# Mutating a minibinder against RS21-C6

The target is the bacterial RS21-C6 protein.

Target sequence: MNTLKENPTLADLQSQVKEFCEERGWNKNSNLVILSGLVEELGELTRAMRDYRGEWEQDGKESKKGQKHHLEGEFADVLNYLLDLANYFDIDLEKAYREKWEINQTRKWNNENKT

Starting binder: NELEAEEEMDEIVLFIILITIDIAEDMLENAEDEEEKEVLKEMKKQLKELAREVIEQIEEIEEEAEQQ

Predicted complex (target, then binder):
Amino acid sequence: MNTLKENPTLADLQSQVKEFCEERGWNKNSNLVILSGLVEELGELTRAMRDYRGEWEQDGKESKKGQKHHLEGEFADVLNYLLDLANYFDIDLEKAYREKWEINQTRKWNNENKT
Amino acid sequence: NELEAEEEMDEIVLFIILITIDIAEDMLENAEDEEEKEVLKEMKKQLKELAREVIEQIEEIEEEAEQQ
Repeated sequence: MNTLKENPTLADLQSQVKEFCEERGWNKNSNLVILSGLVEELGELTRAMRDYRGEWEQDGKESKKGQKHHLEGEFADVLNYLLDLANYFDIDLEKAYREKWEINQTRKWNNENKT
Repeated sequence: NELEAEEEMDEIVLFIILITIDIAEDMLENAEDEEEKEVLKEMKKQLKELAREVIEQIEEIEEEAEQQ
């Protein structure tokens, strides 16, 4: 059983997911299968975000706690698929994030300027 | 402030969606199978719709902030 470190780095998370997938035989999944899972979870995350925001604007504070817990789970699911896909392509996520962050700081963010 | 936190969350999710689109584009560029290409094109379409939806949420939050 692989135990996650108390203060994992991004590299630690990538390694943990890689070991988890190898143990279950999921390391043979195609990139298309992994990407399909990520796309599905992104849709679920987006819905969870909308639901959480709508509940905040209503008087449902107690259901808000339950919906936040659900939202946290969807973030974790998305992260696992992203880590899995990054491992498939041998991508160093920390390095990629740093490079993209610098580019975005010099370019205004808007919905029409996608690479 | 809660509006700022909501906007930051949406911005993080948008960033993840855009990275995913970049990955799908790389896969499409290297794909040789026509069935794989068609699936990837459909996935890109779905991702772009999700990004648009999140952008709309960000715009709504910014509009609310301007009213305060």

All structures and effects described here come from computation, and none has been measured experimentally.

## Round 1: M43V

Problem: Does M43V do anything to predicted binding?

Solution: Yes, it weakens it. M43, in the binder's second helix, rests against the target's L32, L35, S36 and V39. With valine, the model cannot place the binder reliably, perhaps because the short, branched side chain falls short of this patch. The starting design remains the baseline.

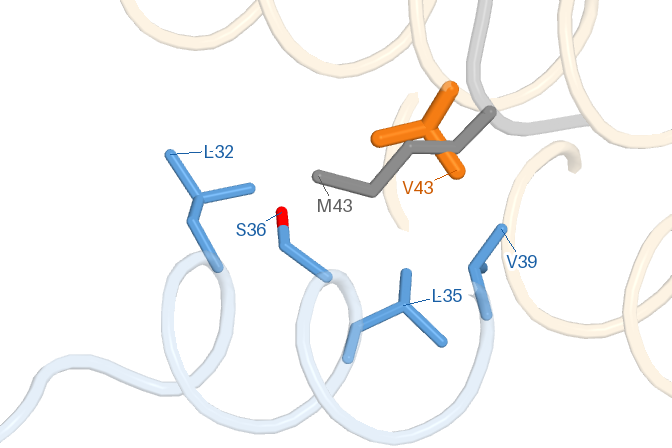
M43V beside target L32, L35, S36 and V39, with the old side chain gray, the new one orange and target residues blue. These views use one predicted model apiece and draw its polar contacts as dashes; only those that persist from model to model count as bonds in the text.

## Round 2: L40K/L47F

Problem: True or false: L40K/L47F is predicted to outperform the baseline in binding.

Solution: False, it is expected to underperform badly. In the second helix, binder L40 covers target L32 and binder L47 meets target V39. The variant has no dependable docked structure. Either the charge or the bulky ring could disrupt these hydrophobic contacts, and both mutations are dropped.

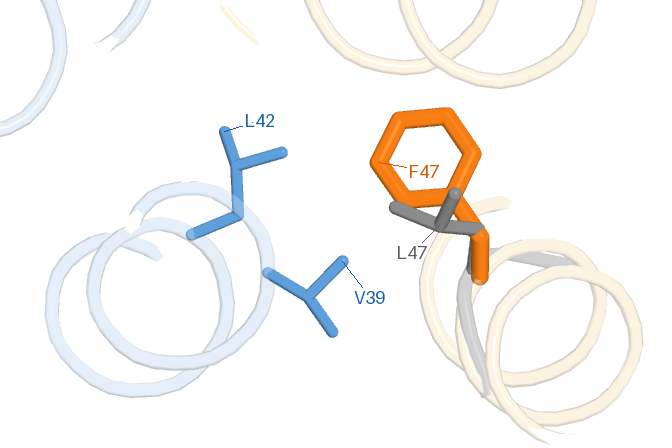
L47F near target V39 and L42, with the variant laid onto the earlier design's pose.

## Round 3: M9Y/L47F

Problem: Does M9Y/L47F impair predicted binding?

Solution: Yes, severely. M9, in the binder's first helix, nestles among target M49, L71 and F75. With stiff rings at both 9 and 47, the binder's placement becomes uncertain. L47F is common to this round and the previous one, which makes it a suspect without clearing M9Y. The baseline stands.

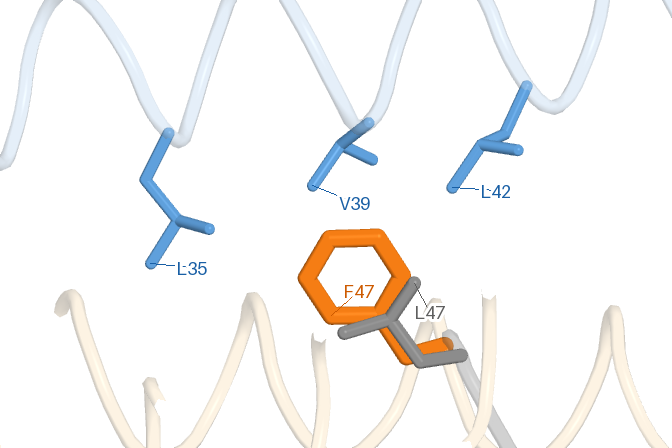
L47F with target L35, V39 and L42.

## Round 4: I16W

Problem: Does I16W change predicted binding at all?

Solution: Not really, it's neutral. I16 in the first helix only grazes target L42, V78 and L82, whereas tryptophan lies against target L45, F75, V78 and L82. There seems to be room for a large ring, but the added contact brings no clear benefit, and I16 stays.

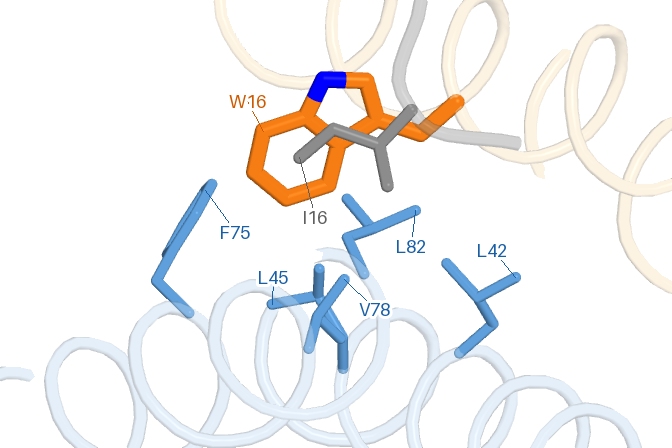
I16W among target L42, L45, F75, V78 and L82.

## Round 5: E2K

Problem: True or false: the E2K variant should bind better than the baseline in the model.

Solution: False, the two roughly tie. E2, at the start of the first helix, leans on target W56 and hydrogen-bonds to it. Lysine makes no lasting contact, and binder E60 ends up near the like-charged target E55. The W56 contact appears dispensable. The baseline is unchanged.

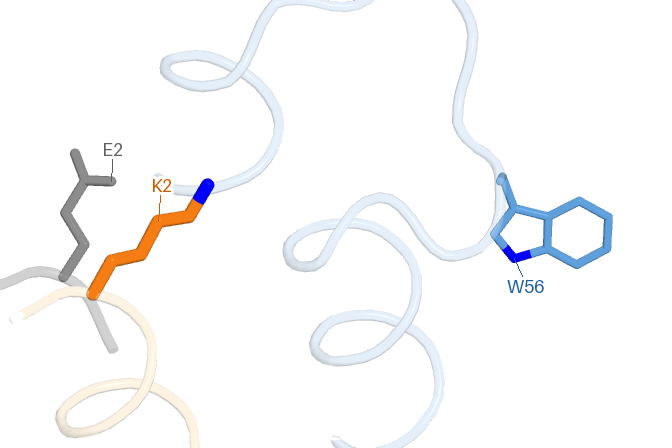
E2K next to target W56.

## Round 6: M43H

Problem: Is M43H expected to impair binding?

Solution: No, it improves predicted binding. Methionine touches target L32, L35, S36 and V39, while histidine settles against S36 and V39 and hydrogen-bonds to S36. It plausibly offers the reach that valine lacks, plus a polar partner for the serine hydroxyl. M43H joins the baseline.

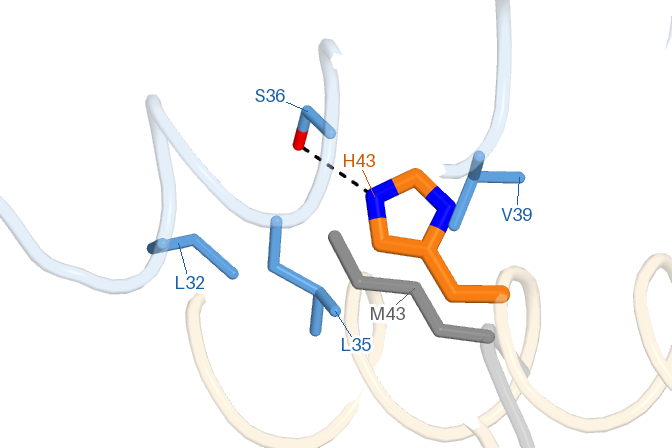
M43H with target L32, L35, S36 and V39.

## Round 7: L18Q

Problem: Does L18Q have any effect on modelled binding?

Solution: Not really. Neither leucine nor glutamine at this first-helix position keeps a consistent contact with the target, which probably explains why a polar side chain is tolerated. L18 is retained.

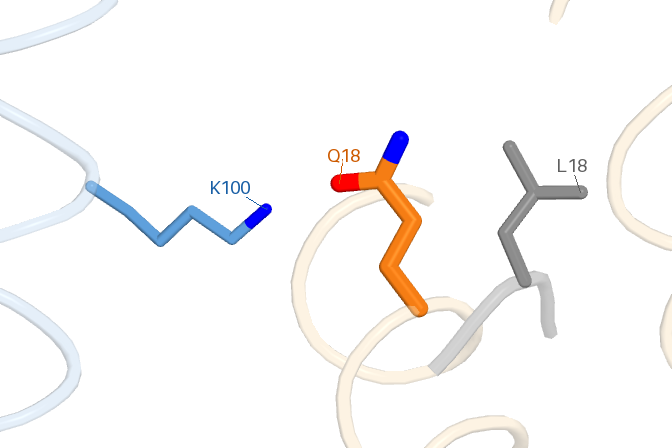
L18Q in the vicinity of target K100.

## Round 8: L50Y

Problem: True or false: L50Y would beat the baseline in predicted binding.

Solution: False, they come out about even. L50 in the second helix sits against target L42, G43 and T46, and tyrosine trades T46 for target V39. Because G43 has no side chain, it may leave space for either residue. The mutation is not adopted here.

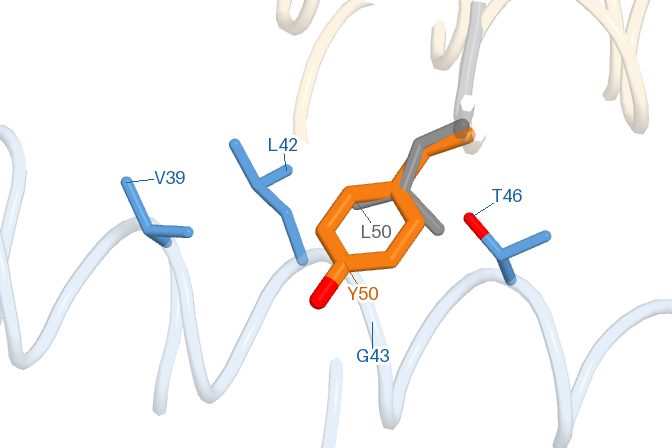
L50Y over target V39, L42, G43 and T46.

## Round 9: M27I/L47F

Problem: Does M27I/L47F harm binding in the prediction?

Solution: Yes, greatly. M27, late in the first helix, fits among target N31, L32, L35 and F89, and binder L47 rests on target V39. The variant yields no trustworthy complex. Since L47F again accompanies the loss, the effect of M27I is unknown. Neither is kept.

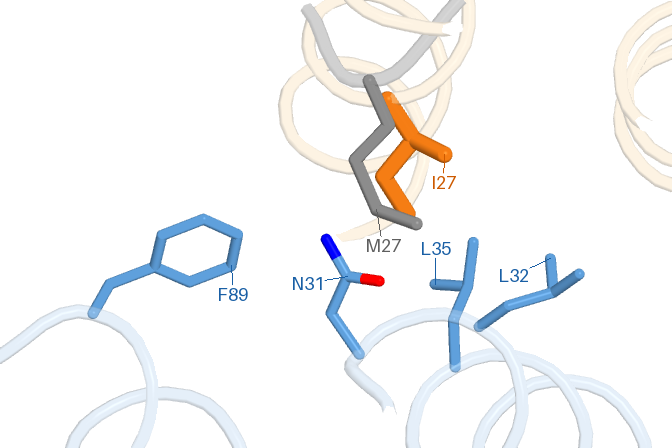
M27I near target N31, L32, L35 and F89, with the variant laid onto the earlier design's pose.

## Round 10: E6K

Problem: Does E6K do anything to computed binding?

Solution: Yes, it weakens it. E6 in the first helix forms a salt bridge with target R53, which lysine hardly reaches. Binder D10 picks up a bridge to R53, but binder E64 loses its own. Putting a positive charge near the arginine is the likely cost, and E6 stays.

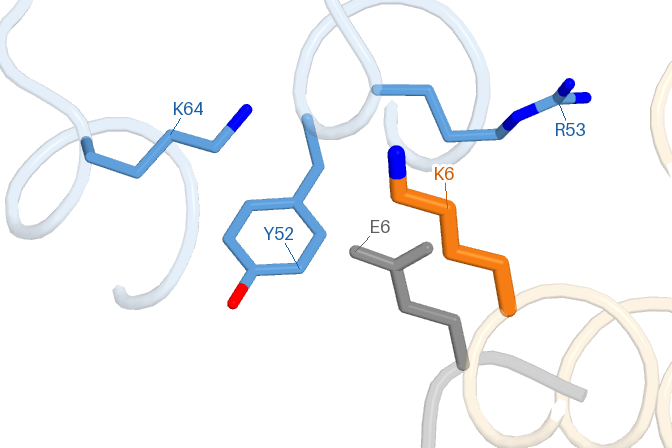
E6K with target Y52, R53 and K64.

## Round 11: F15I

Problem: True or false: F15I is predicted to bind better than the baseline.

Solution: True, it comes out ahead. F15 in the first helix has no stable contact with the target, but isoleucine tucks against target Y97, K100 and W101. Binder M9 also gains contact with target M49. The smaller side chain may let this part of the target close in. The baseline now carries F15I/M43H.

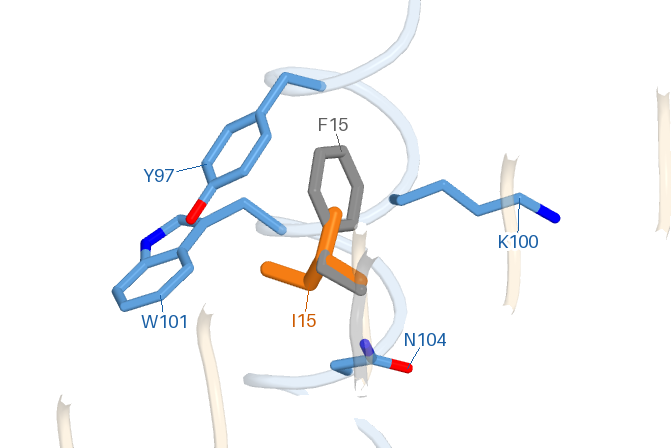
F15I with target Y97, K100, W101 and N104, with the old binder laid onto the new pose.

## Round 12: D22E

Problem: Does D22E impair modelled binding?

Solution: Yes, and by a wide margin. D22 in the first helix makes a salt bridge with target K100, while glutamate finds no lasting partner. Binder M9, I15 and H43 also lose contact with target M49, K100 and L35, respectively. The charge is unchanged, so side-chain length and geometry appear to matter. D22 is retained.

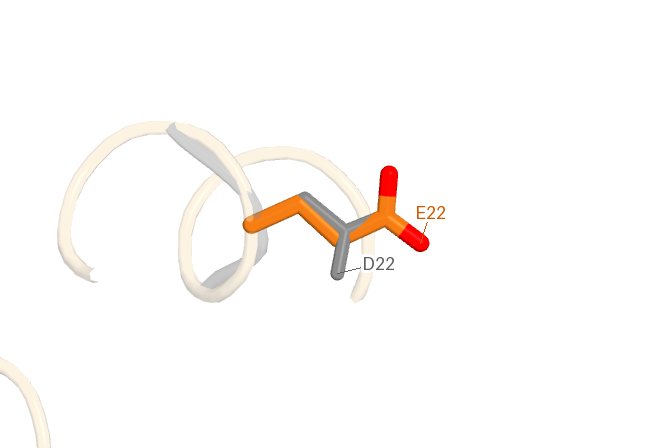
D22E, with the old binder laid onto the new pose and no target residue near enough to draw.

## Round 13: L47F

Problem: Does L47F by itself affect predicted binding?

Solution: Yes, it weakens it drastically. Leucine's contact with target V39 gives way to a complex that cannot be modelled with confidence. The ring probably crowds a tight site. This mutation could account for the losses in rounds 2, 3 and 9, leaving its partners there unjudged. It is discarded.

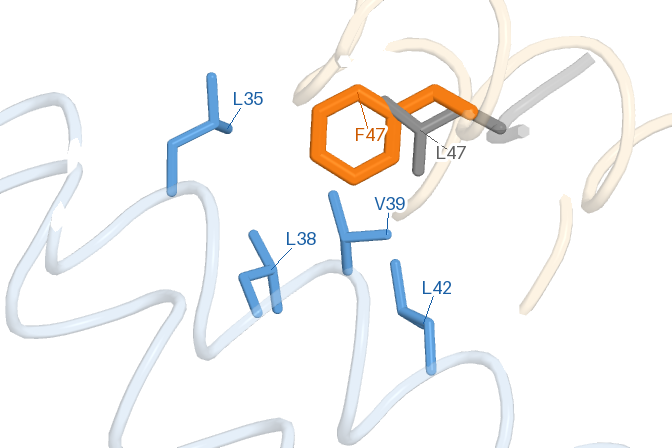
L47F beside target L35, L38, V39 and L42.

## Round 14: E11M/L14F

Problem: True or false: E11M/L14F would outperform the baseline in computed binding.

Solution: False, it is essentially a tie. Neither original first-helix residue holds a steady contact. M11 reaches target W101, and F14 meets target N104 and W109. Possibly offsetting this, binder I15 slips off target K100 and binder E60 approaches the like-charged target E55. The baseline holds.

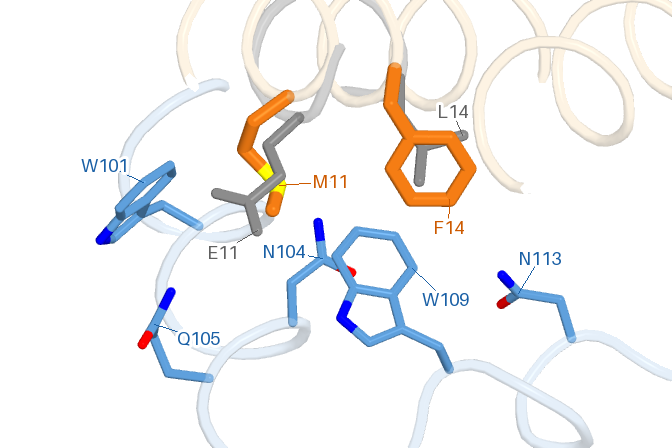
E11M/L14F with target W101, N104, Q105, W109 and N113.

## Round 15: T20M

Problem: Is T20M predicted to impair binding?

Solution: Yes, heavily. T20, midway along the first helix, lies against target L38 and L42. Methionine keeps these contacts and adds target V39, so the contacts alone don't explain the drop. The longer side chain may overfill the space. T20 stays.

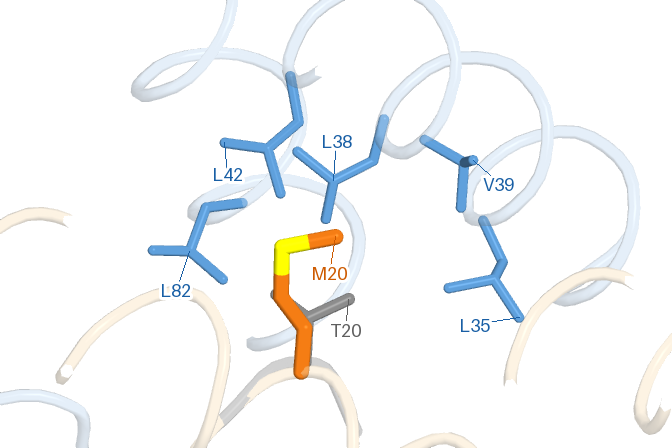
T20M among target L35, L38, V39, L42 and L82.

## Round 16: I17S/L47M

Problem: Does I17S/L47M make any difference to predicted binding?

Solution: Yes, it weakens it sharply. Binder I17 and L47, on different helices, contact target L42 and V39, respectively, and the variant has no reliable bound position. Serine removes hydrophobic bulk and methionine changes the shape at a sensitive site, so either could be responsible. Both are dropped.

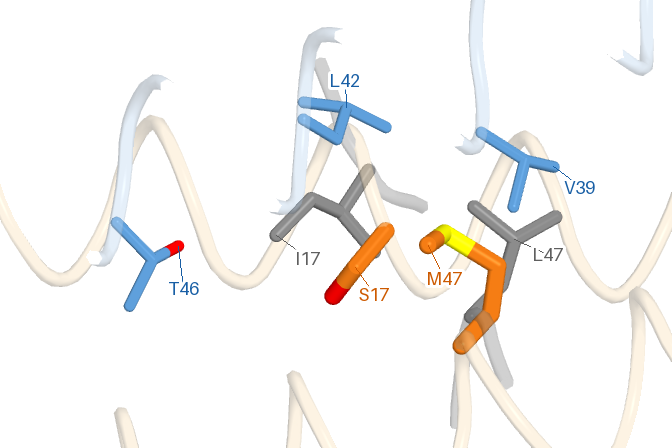
I17S/L47M near target V39, L42 and T46.

## Round 17: L47I/L50Y

Problem: True or false: L47I/L50Y is expected to bind better than the baseline.

Solution: True, it is predicted to outperform it. I47 preserves the contact with target V39. Y50 gives up target T46, lies across V39, L42 and G43, and hydrogen-bonds to the V39 backbone. Elsewhere, binder I55 meets target W109 and binder E62 forms a salt bridge with target R107, while binder M9 and D10 lose target L71 and M49, respectively.

L50Y alone was neutral on an earlier baseline, and L47I is never tried alone, so neither can take sole credit. Isoleucine may help the neighboring tyrosine settle. Both enter the baseline.

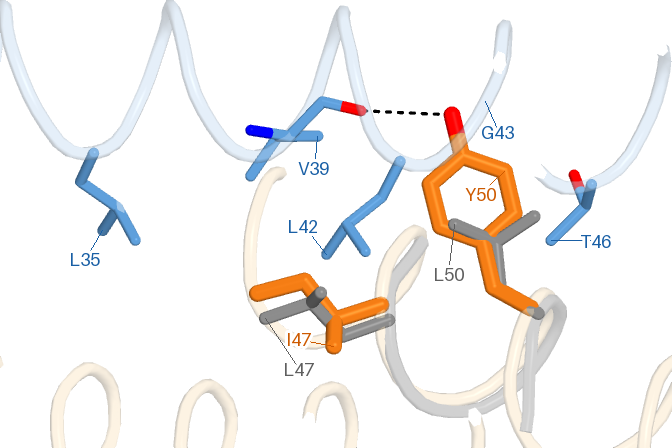
L47I/L50Y with target L35, V39, L42, G43 and T46.

## Round 18: E11Q/I12M

Problem: Does E11Q/I12M impair computed binding?

Solution: No, binding is left intact. Before and after, binder positions 11 and 12 only brush target N104 and Y97, respectively, which suggests a tolerant edge of the interface. Binder D10 regains target M49, and binder E53 loses its salt bridge with target R50. The pair is not carried forward.

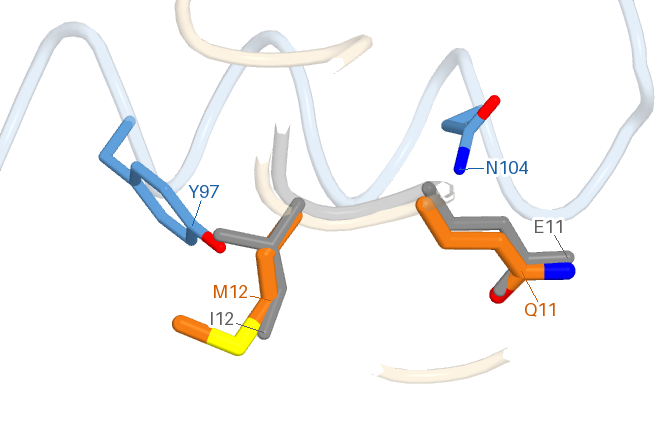
E11Q/I12M beside target Y97 and N104.

## The resulting design

The best design carries F15I/M43H/L47I/L50Y. It has a confidently modelled interface and is predicted to bind far better than the starting binder.

Final sequence: NELEAEEEMDEIVLIIILITIDIAEDMLENAEDEEEKEVLKEHKKQIKEYAREVIEQIEEIEEEAEQQ

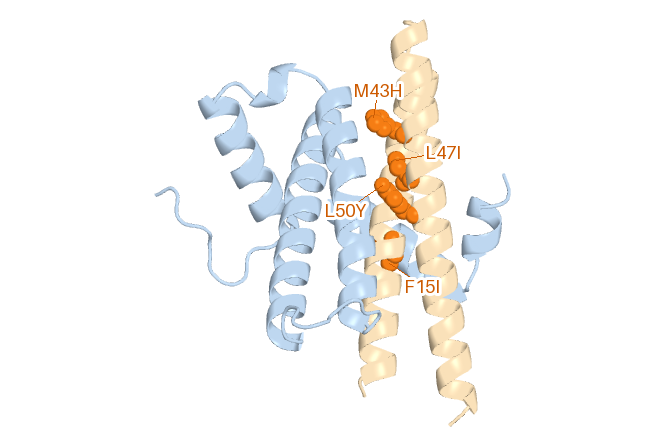
The whole final complex, with the target pale blue, the binder pale orange and side chains that differ from the start as orange spheres.

## What this target wants from a binder

The predictions favor a closely fitted, largely hydrophobic interface. On the binder's first helix, M9 and V13 cover target M49 and F75, I17 and T20 meet target L42, and I23 and M27 reach target F89. Binder position 15 does better with isoleucine than phenylalanine against target Y97, K100 and W101, and position 20 does much better with threonine than methionine.

On the second helix, the predictions favor histidine at 43, hydrogen-bonded to target S36, and isoleucine at 47 together with tyrosine at 50, both against target V39. Two acidic binder residues are also worth preserving: E6 for target R53, and D22, specifically aspartate, for target K100.

The changes to avoid are phenylalanine at binder position 47, methionine at 20, glutamate at 22, valine at 43 and lysine at 6. Binder positions 2, 11, 12, 14, 16 and 18 tolerate the substitutions tried, but extra contact alone does not reliably improve predicted binding.